Our target is an anti-sigma F factor antagonist from Thermoanaerobacteraceae, possibly just one domain of the protein. The site is a largely helical surface, where a hydrophobic patch lies beside lysine and arginine side chains.

Here is the target sequence: MGAKFSKKDSTLVVKIEGELDHHEAERVKRAIDEEYEKKSCKNMIFELKNLTFMDSSGIGVIIGRYKKVKNNGGKVAIVNANQHLKKVIEVSGLLRIIKCYNSLEEAIKDM

And here is the nanobody we start from: QVQLQESGGGLVQAGGSLRLSCAASGSIRGLILTTWYRQAPGKQREWVATMFTPGNKYYASSVEGRFTLSRDNAKNTVYLQMNSLKPEDTAVYYCNLEINGVDYWGQGTQVTVSS

The predicted pose of the binder on its target:
């Protein structure tokens, strides 16, 4: 599984490693949803330091989690995306709905 | 303040097509996201597709290549064109519009695909 989880207060931190594509998207989505609900989280942070590739399926996972968290009254952020992934995020339109931060600490302060 | 009305659902044979409409009662100026969800009996609500306005369109892998999002600004309406329908597509389809950061939901329209 390419996702790891930690919790800080009411925020689920989701570390996604490797590639988030057509092959991984459904499994990663289910793992995130299970952990978010199980731990009764409000907010979500995607930690993307070790994410090397993301296609339209991966973008869909992030959009879907944004809608889920927003409907629960929470906020979503992205942290530590590398320069390549920052370009993917920019072109995708995600920055219109999700803020990117340079550190987990900065994102947590806005939660 | 904004009310959404879905339409275009119904009964169709496998392989057929339907076009779902989601008409807003007022201006969709400020529309950022259009999302369609579906929910089959006994299942959790499932993401189907999202369109940024302006911008890209994204589809669940189960519908990619068969479903297409579009928009008609003059009619304050968004559409989901569904082609090559399968029995697995049977569900209530819900339209969600995010306008200026506020989510609006329709009440859903039933799609039933027979074998």
């Amino acid at each position: 599984m390419g996702a790891k989880f930690s919790k800080k207060d009411s925020t689920l931190v989701v570390k996604i490693e490797g590639e988030l594509d057509h092959h991984e998207a459904e499994r990663v989505k289910r793992a995130i949803d299970e952990e978010y609900e199980k731990k009764s989280c409000k907010n979500m942070i995607f930690e993307l330091k070790n994410l090397t590739f993301m296609d339209s399926s991966g973008i869909g996972v992030i959009i879907g989690r944004y809608k889920k968290v927003k409907n629960n009254g929470g906020k979503v952020a992205i942290v530590n995306a590398n320069q390549h992934l920052k370009k993917v995020i920019e072109v995708s339109g995600l920055l219109r709905i999700i803020k990117c931060y340079n550190s987990l600490e900065e994102a947590i302060k806005d939660m | 303040q904004v009310q959404l009305q879905e339409s275009g659902g119904g009964l169709v044979q496998a392989g057929g097509s339907l076009r779902l409409s989601c008409a807003a009662s007022g201006s969709i100026r400020g529309l950022i996201l259009t999302t369609w969800y579906r929910q089959a009996p006994g299942k959790q609500r499932e993401w189907v597709a999202t369109m940024f306005t302006p911008g890209n369109k994204y589809y669940a892998s189960s519908v990619e290549g068969r479903f297409t999002l579009s928009r008609d600004n003059a009619k304050n309406t968004v559409y989901l064109q569904m082609n090559s329908l399968k029995p697995e597509d049977t569900a209530v389809y819900y339209c969600n519009l995010e306008i200026n950061g506020v989510d609006y939901w329709g009440q859903g329209t039933q799609v039933t695909v027979s074998s």

Every structure and outcome here is a computed prediction, untested by experiment. Residues are numbered sequentially along each chain, not by an antibody scheme. We compare each design with the best so far, which I call the baseline.

We begin with F52V/V102T. In CDR2, F52 rests against the target's I63, G93, L94 and I97, while V102 in CDR3 only grazes target K70. The design ranks far lower, so we keep the starting sequence. V52 retains only G93 of those partners, T102 remains peripheral, and binder E98 loses its salt bridge to target K67. Valine is probably too small to cover the patch.

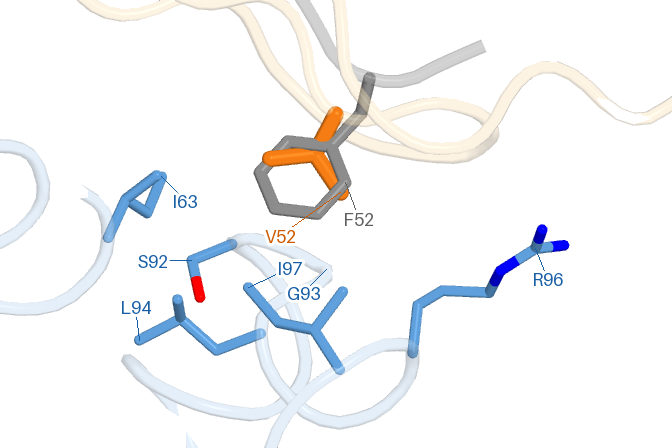
F52V near target I63, G93, L94 and I97, with the old side chain gray, the new one orange and target residues blue. Dashes in these pictures mark polar contacts in a single prediction; some don't hold up in repeat predictions, and the text doesn't count them.

Next is L33M/T53I. L33 in CDR1 contacts target Y66 and I97, and the backbone of T53 hydrogen-bonds to target R96. Computed binding is essentially unchanged, and the baseline stands. Methionine also reaches target K67, while isoleucine keeps the backbone bond, so these substitutions seem largely to preserve what was there.

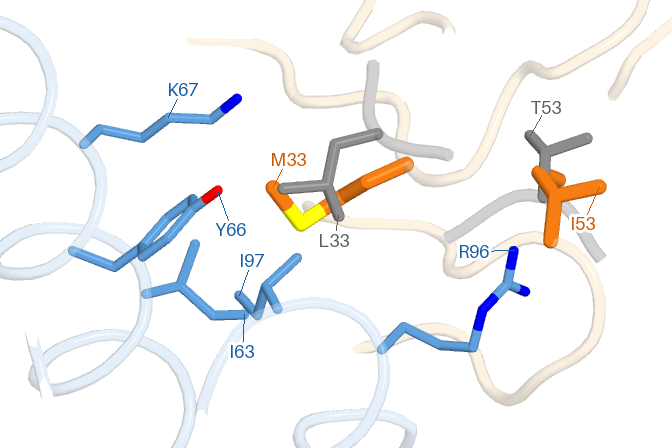
L33M/T53I with target Y66, K67, R96 and I97.

Now take T35D/P54S. T35 in CDR1 brushes target K67, and P54 in CDR2 has a backbone hydrogen bond to target R96. This design is predicted to bind more tightly and becomes the baseline. D35 forms a salt bridge with that lysine, and S54 makes no lasting contact. The binder's I32, Y37 and W47 settle against target R96, K67 and I63, respectively. Either the new charge or a loop freed from proline could be responsible.

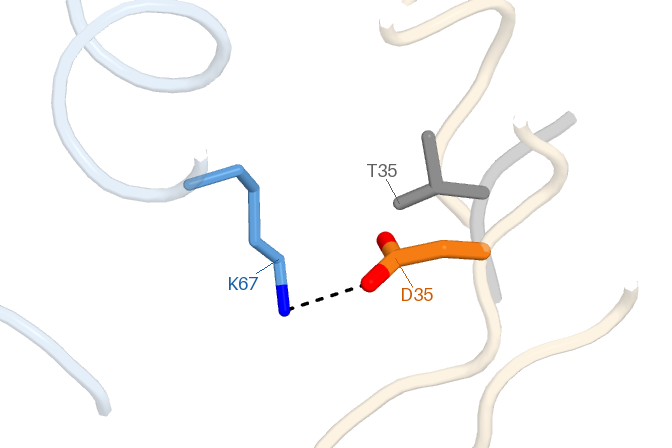
T35D beside target K67.

N56S/Y58Q changes CDR2. Binder N56 hydrogen-bonds to the backbone of target V91 and S92. Y58 lies against target S56, I59, I63 and S92, and also bonds to the S92 backbone. Computed binding drops sharply. The new serine has no stable partner and the glutamine only skims the surface, so lost aromatic packing is a likely contributor.

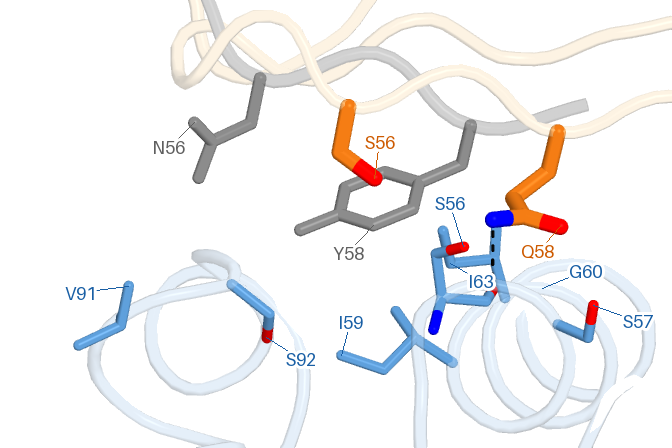
N56S/Y58Q among target S56, I59, I63, V91 and S92.

With T50E/Y58W, we replace that same tyrosine and a CDR2 threonine lightly touching target I63. The pair comes out far behind in the prediction. There is no reliable bound arrangement to inspect, but a charge beside isoleucine and a larger ring could each fit poorly.

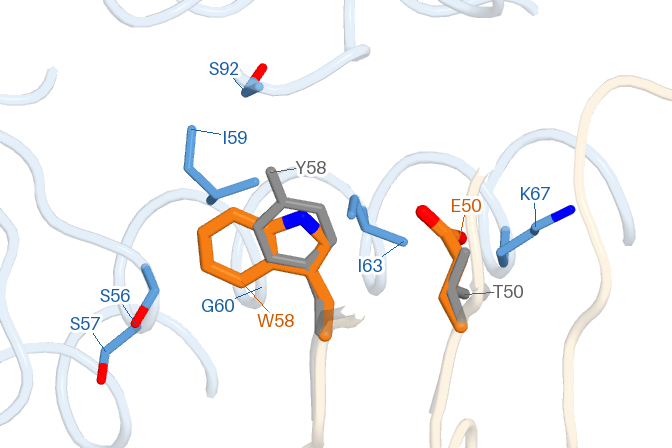
T50E/Y58W laid onto the baseline pose, near target S56, I59, I63 and S92.

D35Q/E98P replaces two acids, each paired with target K67. E98 also pairs with target K70, and both leans on and hydrogen-bonds to target Y66. Predicted binding is much weaker, and the nanobody cannot be placed with confidence. I suspect the loss of E98's contacts, perhaps compounded by proline constraining CDR3.

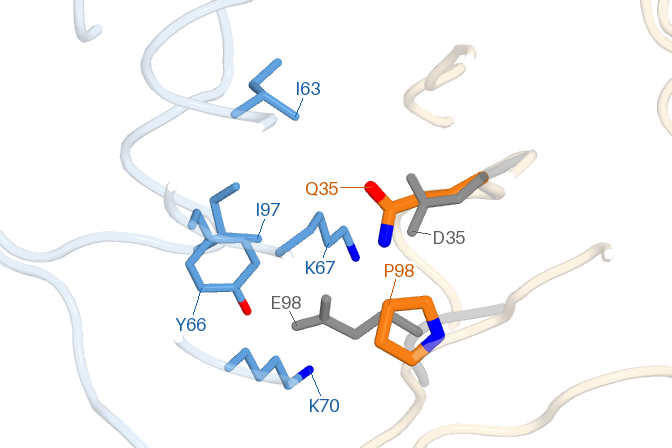
D35Q/E98P overlaid on the baseline pose, with target Y66, K67 and K70.

In D35E/Y58F, we lengthen the acid facing target K67 and remove the hydroxyl from the tyrosine bonded to target S92. It ranks far below the baseline. E35 keeps the salt bridge, but F58 loses the hydrogen bond and its contact with target I63. Those losses may matter, though the longer acid could also disturb the fit.

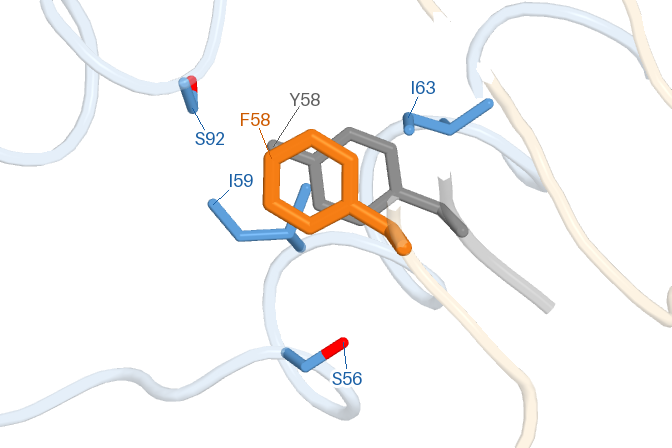
Y58F against target S56, I59, I63 and S92.

Consider I32W/F52Q. I32 in CDR1 touches target R96, and F52 now covers target I63, G93, R96 and I97. Computed binding falls steeply, leaving no dependable pose. Polar glutamine is plausibly a poor replacement for a ring on this patch, although we cannot separate its effect from the tryptophan's.

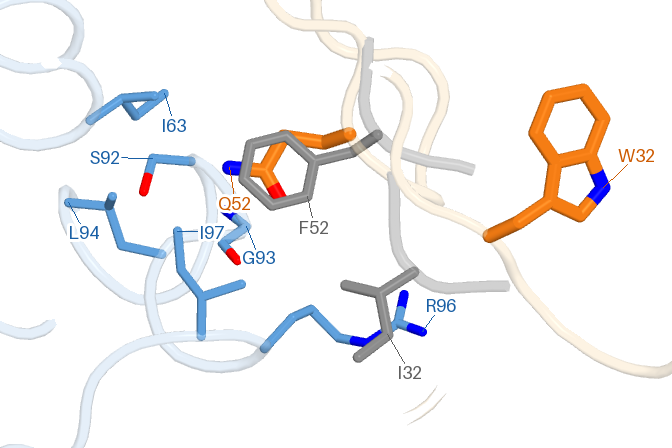
I32W/F52Q placed on the baseline pose, beside target I63, G93, R96 and I97.

Y58F/G101E again alters the tyrosine at target S92, along with a CDR3 glycine whose backbone bonds to target K70. This one is predicted to bind more weakly. E101 preserves its backbone bond, while F58 again gives up the S92 bond and the packing on target I63. That repetition suggests the hydroxyl helps seat the ring.

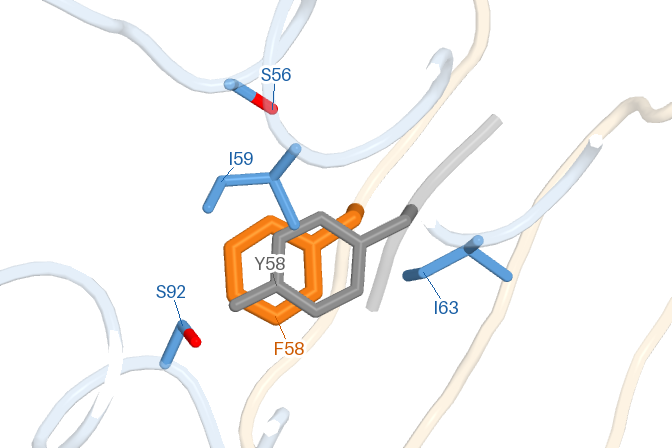
Y58F with target S56, I59, I63 and S92 around it.

T53V/Y58V puts valine in place of that tyrosine and of the threonine hydrogen-bonded to target R96. The design ranks lower. V53 now simply rests on the arginine. V58 still contacts target S56, I59 and S92, but lacks the I63 contact and the hydrogen bond. Losing polar bonds at both positions may explain the decline.

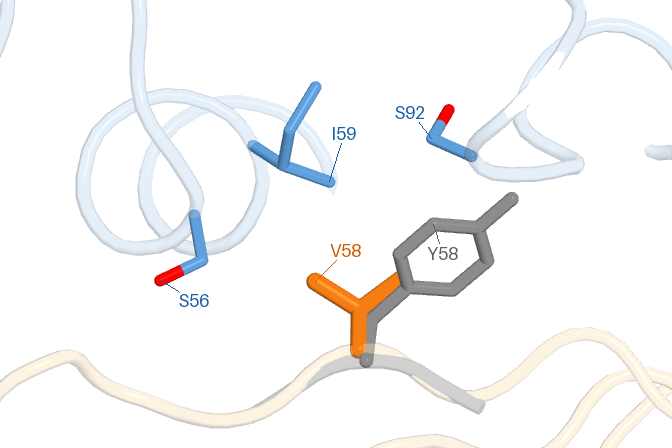
Y58V near target S56, I59 and S92, with the old binder laid onto the new pose.

We move to CDR3 for N96W/D103W. Binder N96 is just within reach of target K67, and D103 forms a salt bridge with target K70. The prediction puts this design far behind, with no trustworthy placement. Two bulky rings probably suit these lysines less well than small polar or acidic groups.

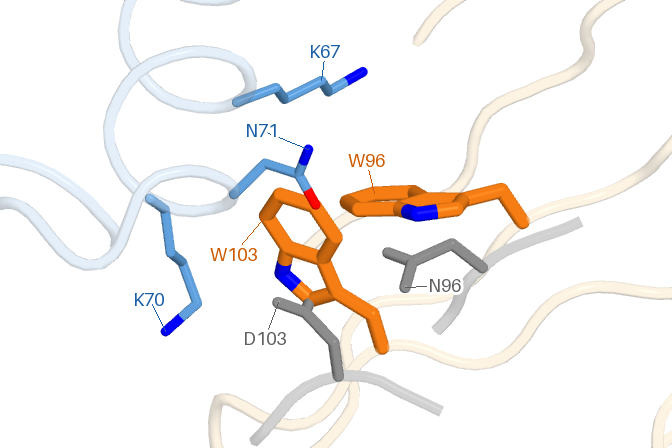
N96W/D103W with target K67, K70 and N71.

G30N/D35T changes a CDR1 glycine with no regular target contact and returns the aspartate paired with target K67 to threonine. Computed binding goes up, giving us a baseline that carries G30N/P54S. N30 finds no steady partner, and T35 only brushes the lysine. Binder N96 now hydrogen-bonds to that lysine and T50 meets target I63, while binder N56 loses its bonds. The contacts don't clearly explain the gain, but the D35 salt bridge appears dispensable.

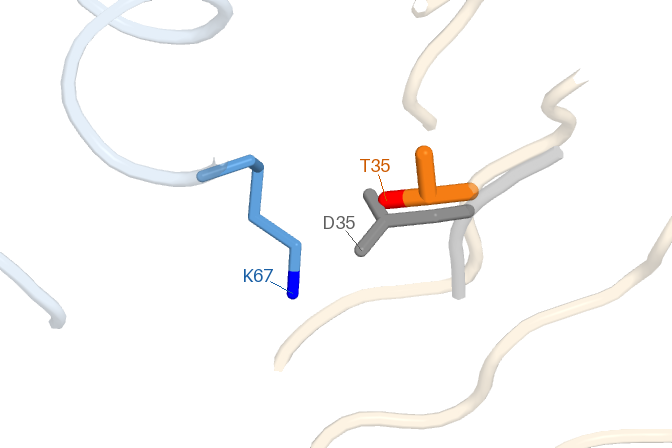
D35T next to target K67.

In I28T/S54P, neither outgoing residue engages the target consistently, and position 54 regains its original proline. The result ranks below the baseline. Yet P54 and T53 both gain backbone hydrogen bonds to target R96, with T28 still uninvolved. Proline may restrict CDR2 unfavorably, or I28 may support CDR1; the contacts alone offer no explanation.

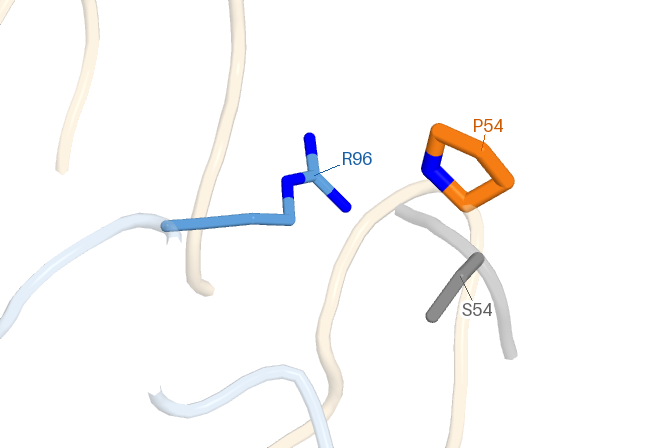
S54P beside target R96.

Now we try L33W/N56S. The leucine sits on target I97, and the asparagine at this point only grazes target V91 and S92. The nanobody is predicted to bind much more weakly, and its position becomes uncertain. Crowding by tryptophan is a reasonable guess, though the serine may contribute.

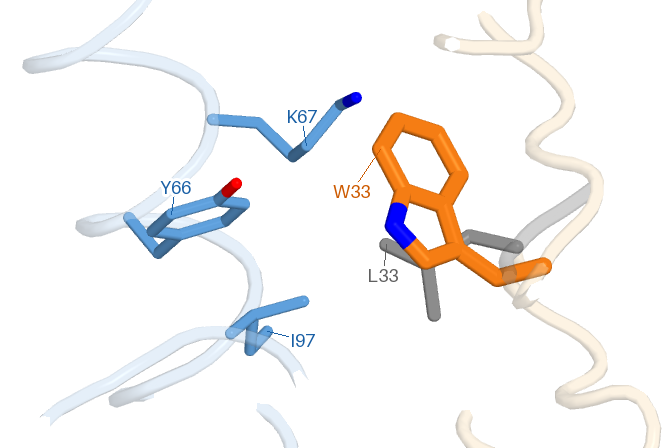
L33W superimposed on the baseline pose, near target Y66, K67 and I97.

I32S/L33I changes the same leucine and its neighbor, which lightly contacts target R96 and I97. It comes out behind in the prediction. S32 keeps those light contacts and I33 still meets I97, so the interface gives no clear reason.

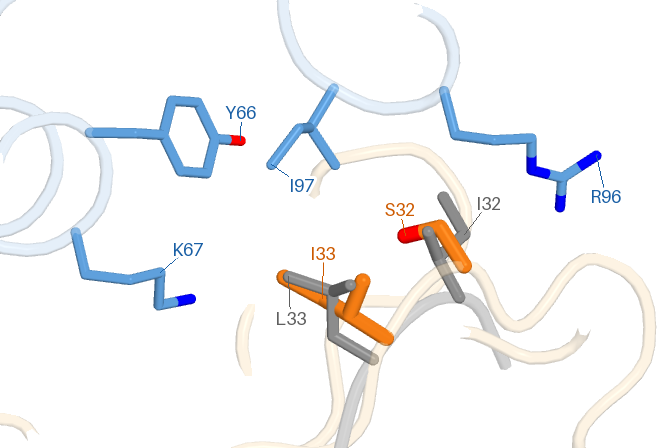
I32S/L33I with target Y66, K67, R96 and I97.

Y58W/E98Y involves both parts of the site: Y58 lies on target I59, I63 and S92, while E98 engages target Y66, K67 and K70. Computed binding goes down a long way, and no convincing complex emerges. Tyrosine cannot supply glutamate's charge, and tryptophan may not fit the space at 58.

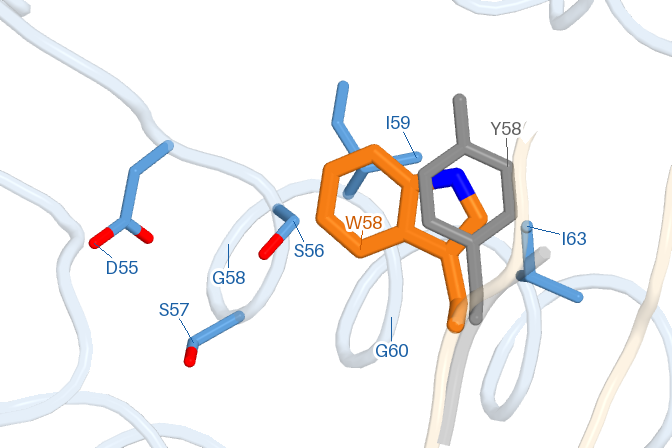
Y58W laid onto the baseline pose, among target S56, I59, G60 and I63.

With L33Y/F52L, we change two residues that share target I97, with F52 also covering target I63 and G93. This design ranks far lower. Without a reliable pose, I can only suggest that the ring added at 33 crowds the interface, or that the ring removed from 52 leaves a gap.

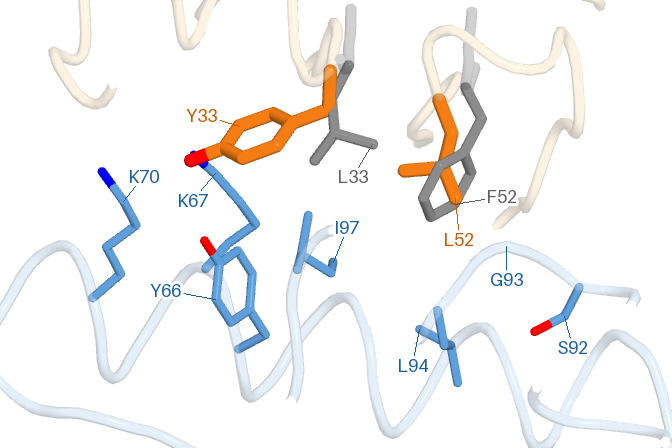
L33Y/F52L near target Y66, K67, G93 and I97.

N30G/L33T restores glycine at a position without steady contacts and replaces the leucine on target I97. Predicted binding is tighter, and we carry both substitutions forward. T33 hydrogen-bonds to target K67, and binder T35 and W47 close against that lysine as binder N96 and D103 lose their bonds to it. A small polar side chain may accommodate the lysine better, though the effect of N30G is not separated out.

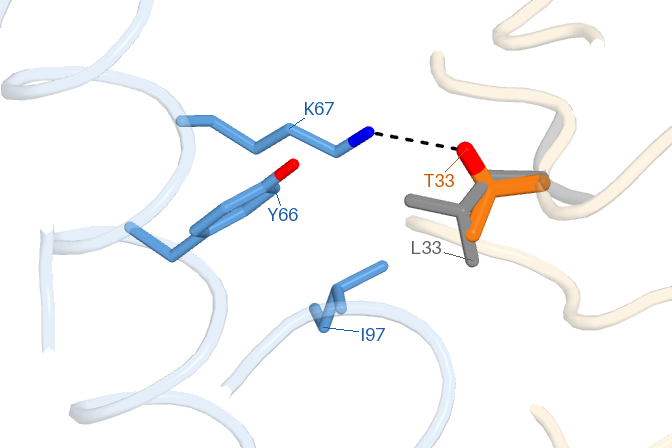
L33T with target Y66, K67 and I97.

F52S/N56M replaces the ring on target I63, G93, R96 and I97, and the asparagine that is once again bonded to the backbone of target V91 and S92. It falls far behind in the prediction, with no well-defined pose. Serine presumably leaves the patch uncovered, and methionine cannot reproduce the amide's hydrogen bonds.

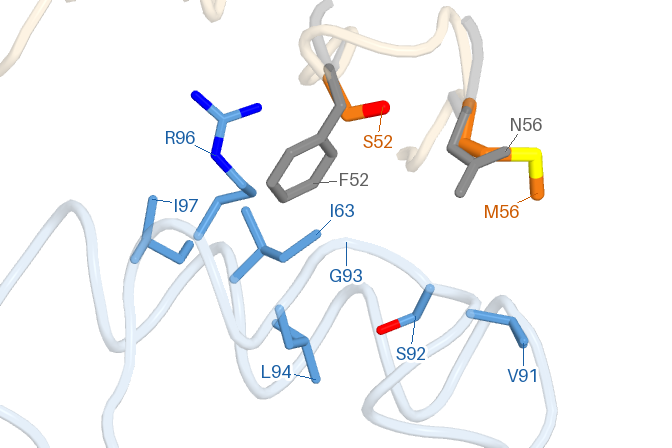
F52S/N56M overlaid on the baseline pose, near target I63, V91, S92, R96 and I97.

Our best design, then, is the one produced by N30G/L33T. After the reversions, it differs from the start only by L33T/P54S, yet it ranks far higher, and its interface is predicted with confidence.

Here is its sequence: QVQLQESGGGLVQAGGSLRLSCAASGSIRGLITTTWYRQAPGKQREWVATMFTSGNKYYASSVEGRFTLSRDNAKNTVYLQMNSLKPEDTAVYYCNLEINGVDYWGQGTQVTVSS

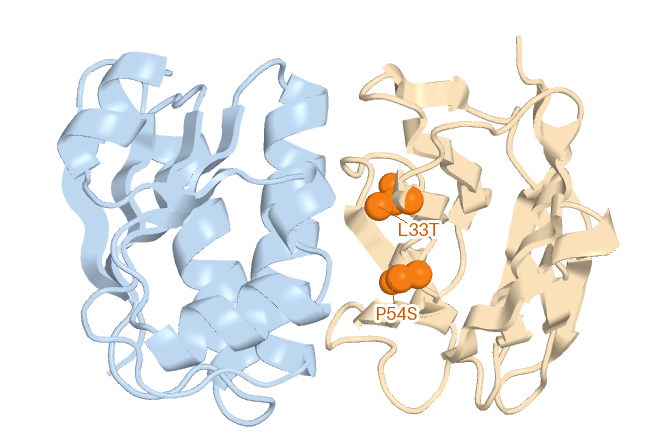
The final complex, with the target pale blue, the binder pale orange and the L33T/P54S side chains as orange spheres.

So what does this target want from a binder? Since substitutions came in pairs, the lessons for single positions are inferences. The predictions favor aromatic cover around target I63: phenylalanine at binder position 52, reaching to target I97, and tyrosine at 58, bonding to the backbone of target S92. Binder W47 and T50 complete that packing, and N56 adds hydrogen bonds alongside it.

Around target Y66, K67 and K70, they favor polar and acidic partners, namely threonine at 33, glutamate at 98 and aspartate at 103, with no need for an extra acid at 35. They also lean toward serine over proline at 54, although the serine has no steady contact. What they disfavor is shrinking the ring at 52, replacing the tyrosine at 58, putting large aromatics at 33, or trading away the CDR3 acids that face the target's lysines.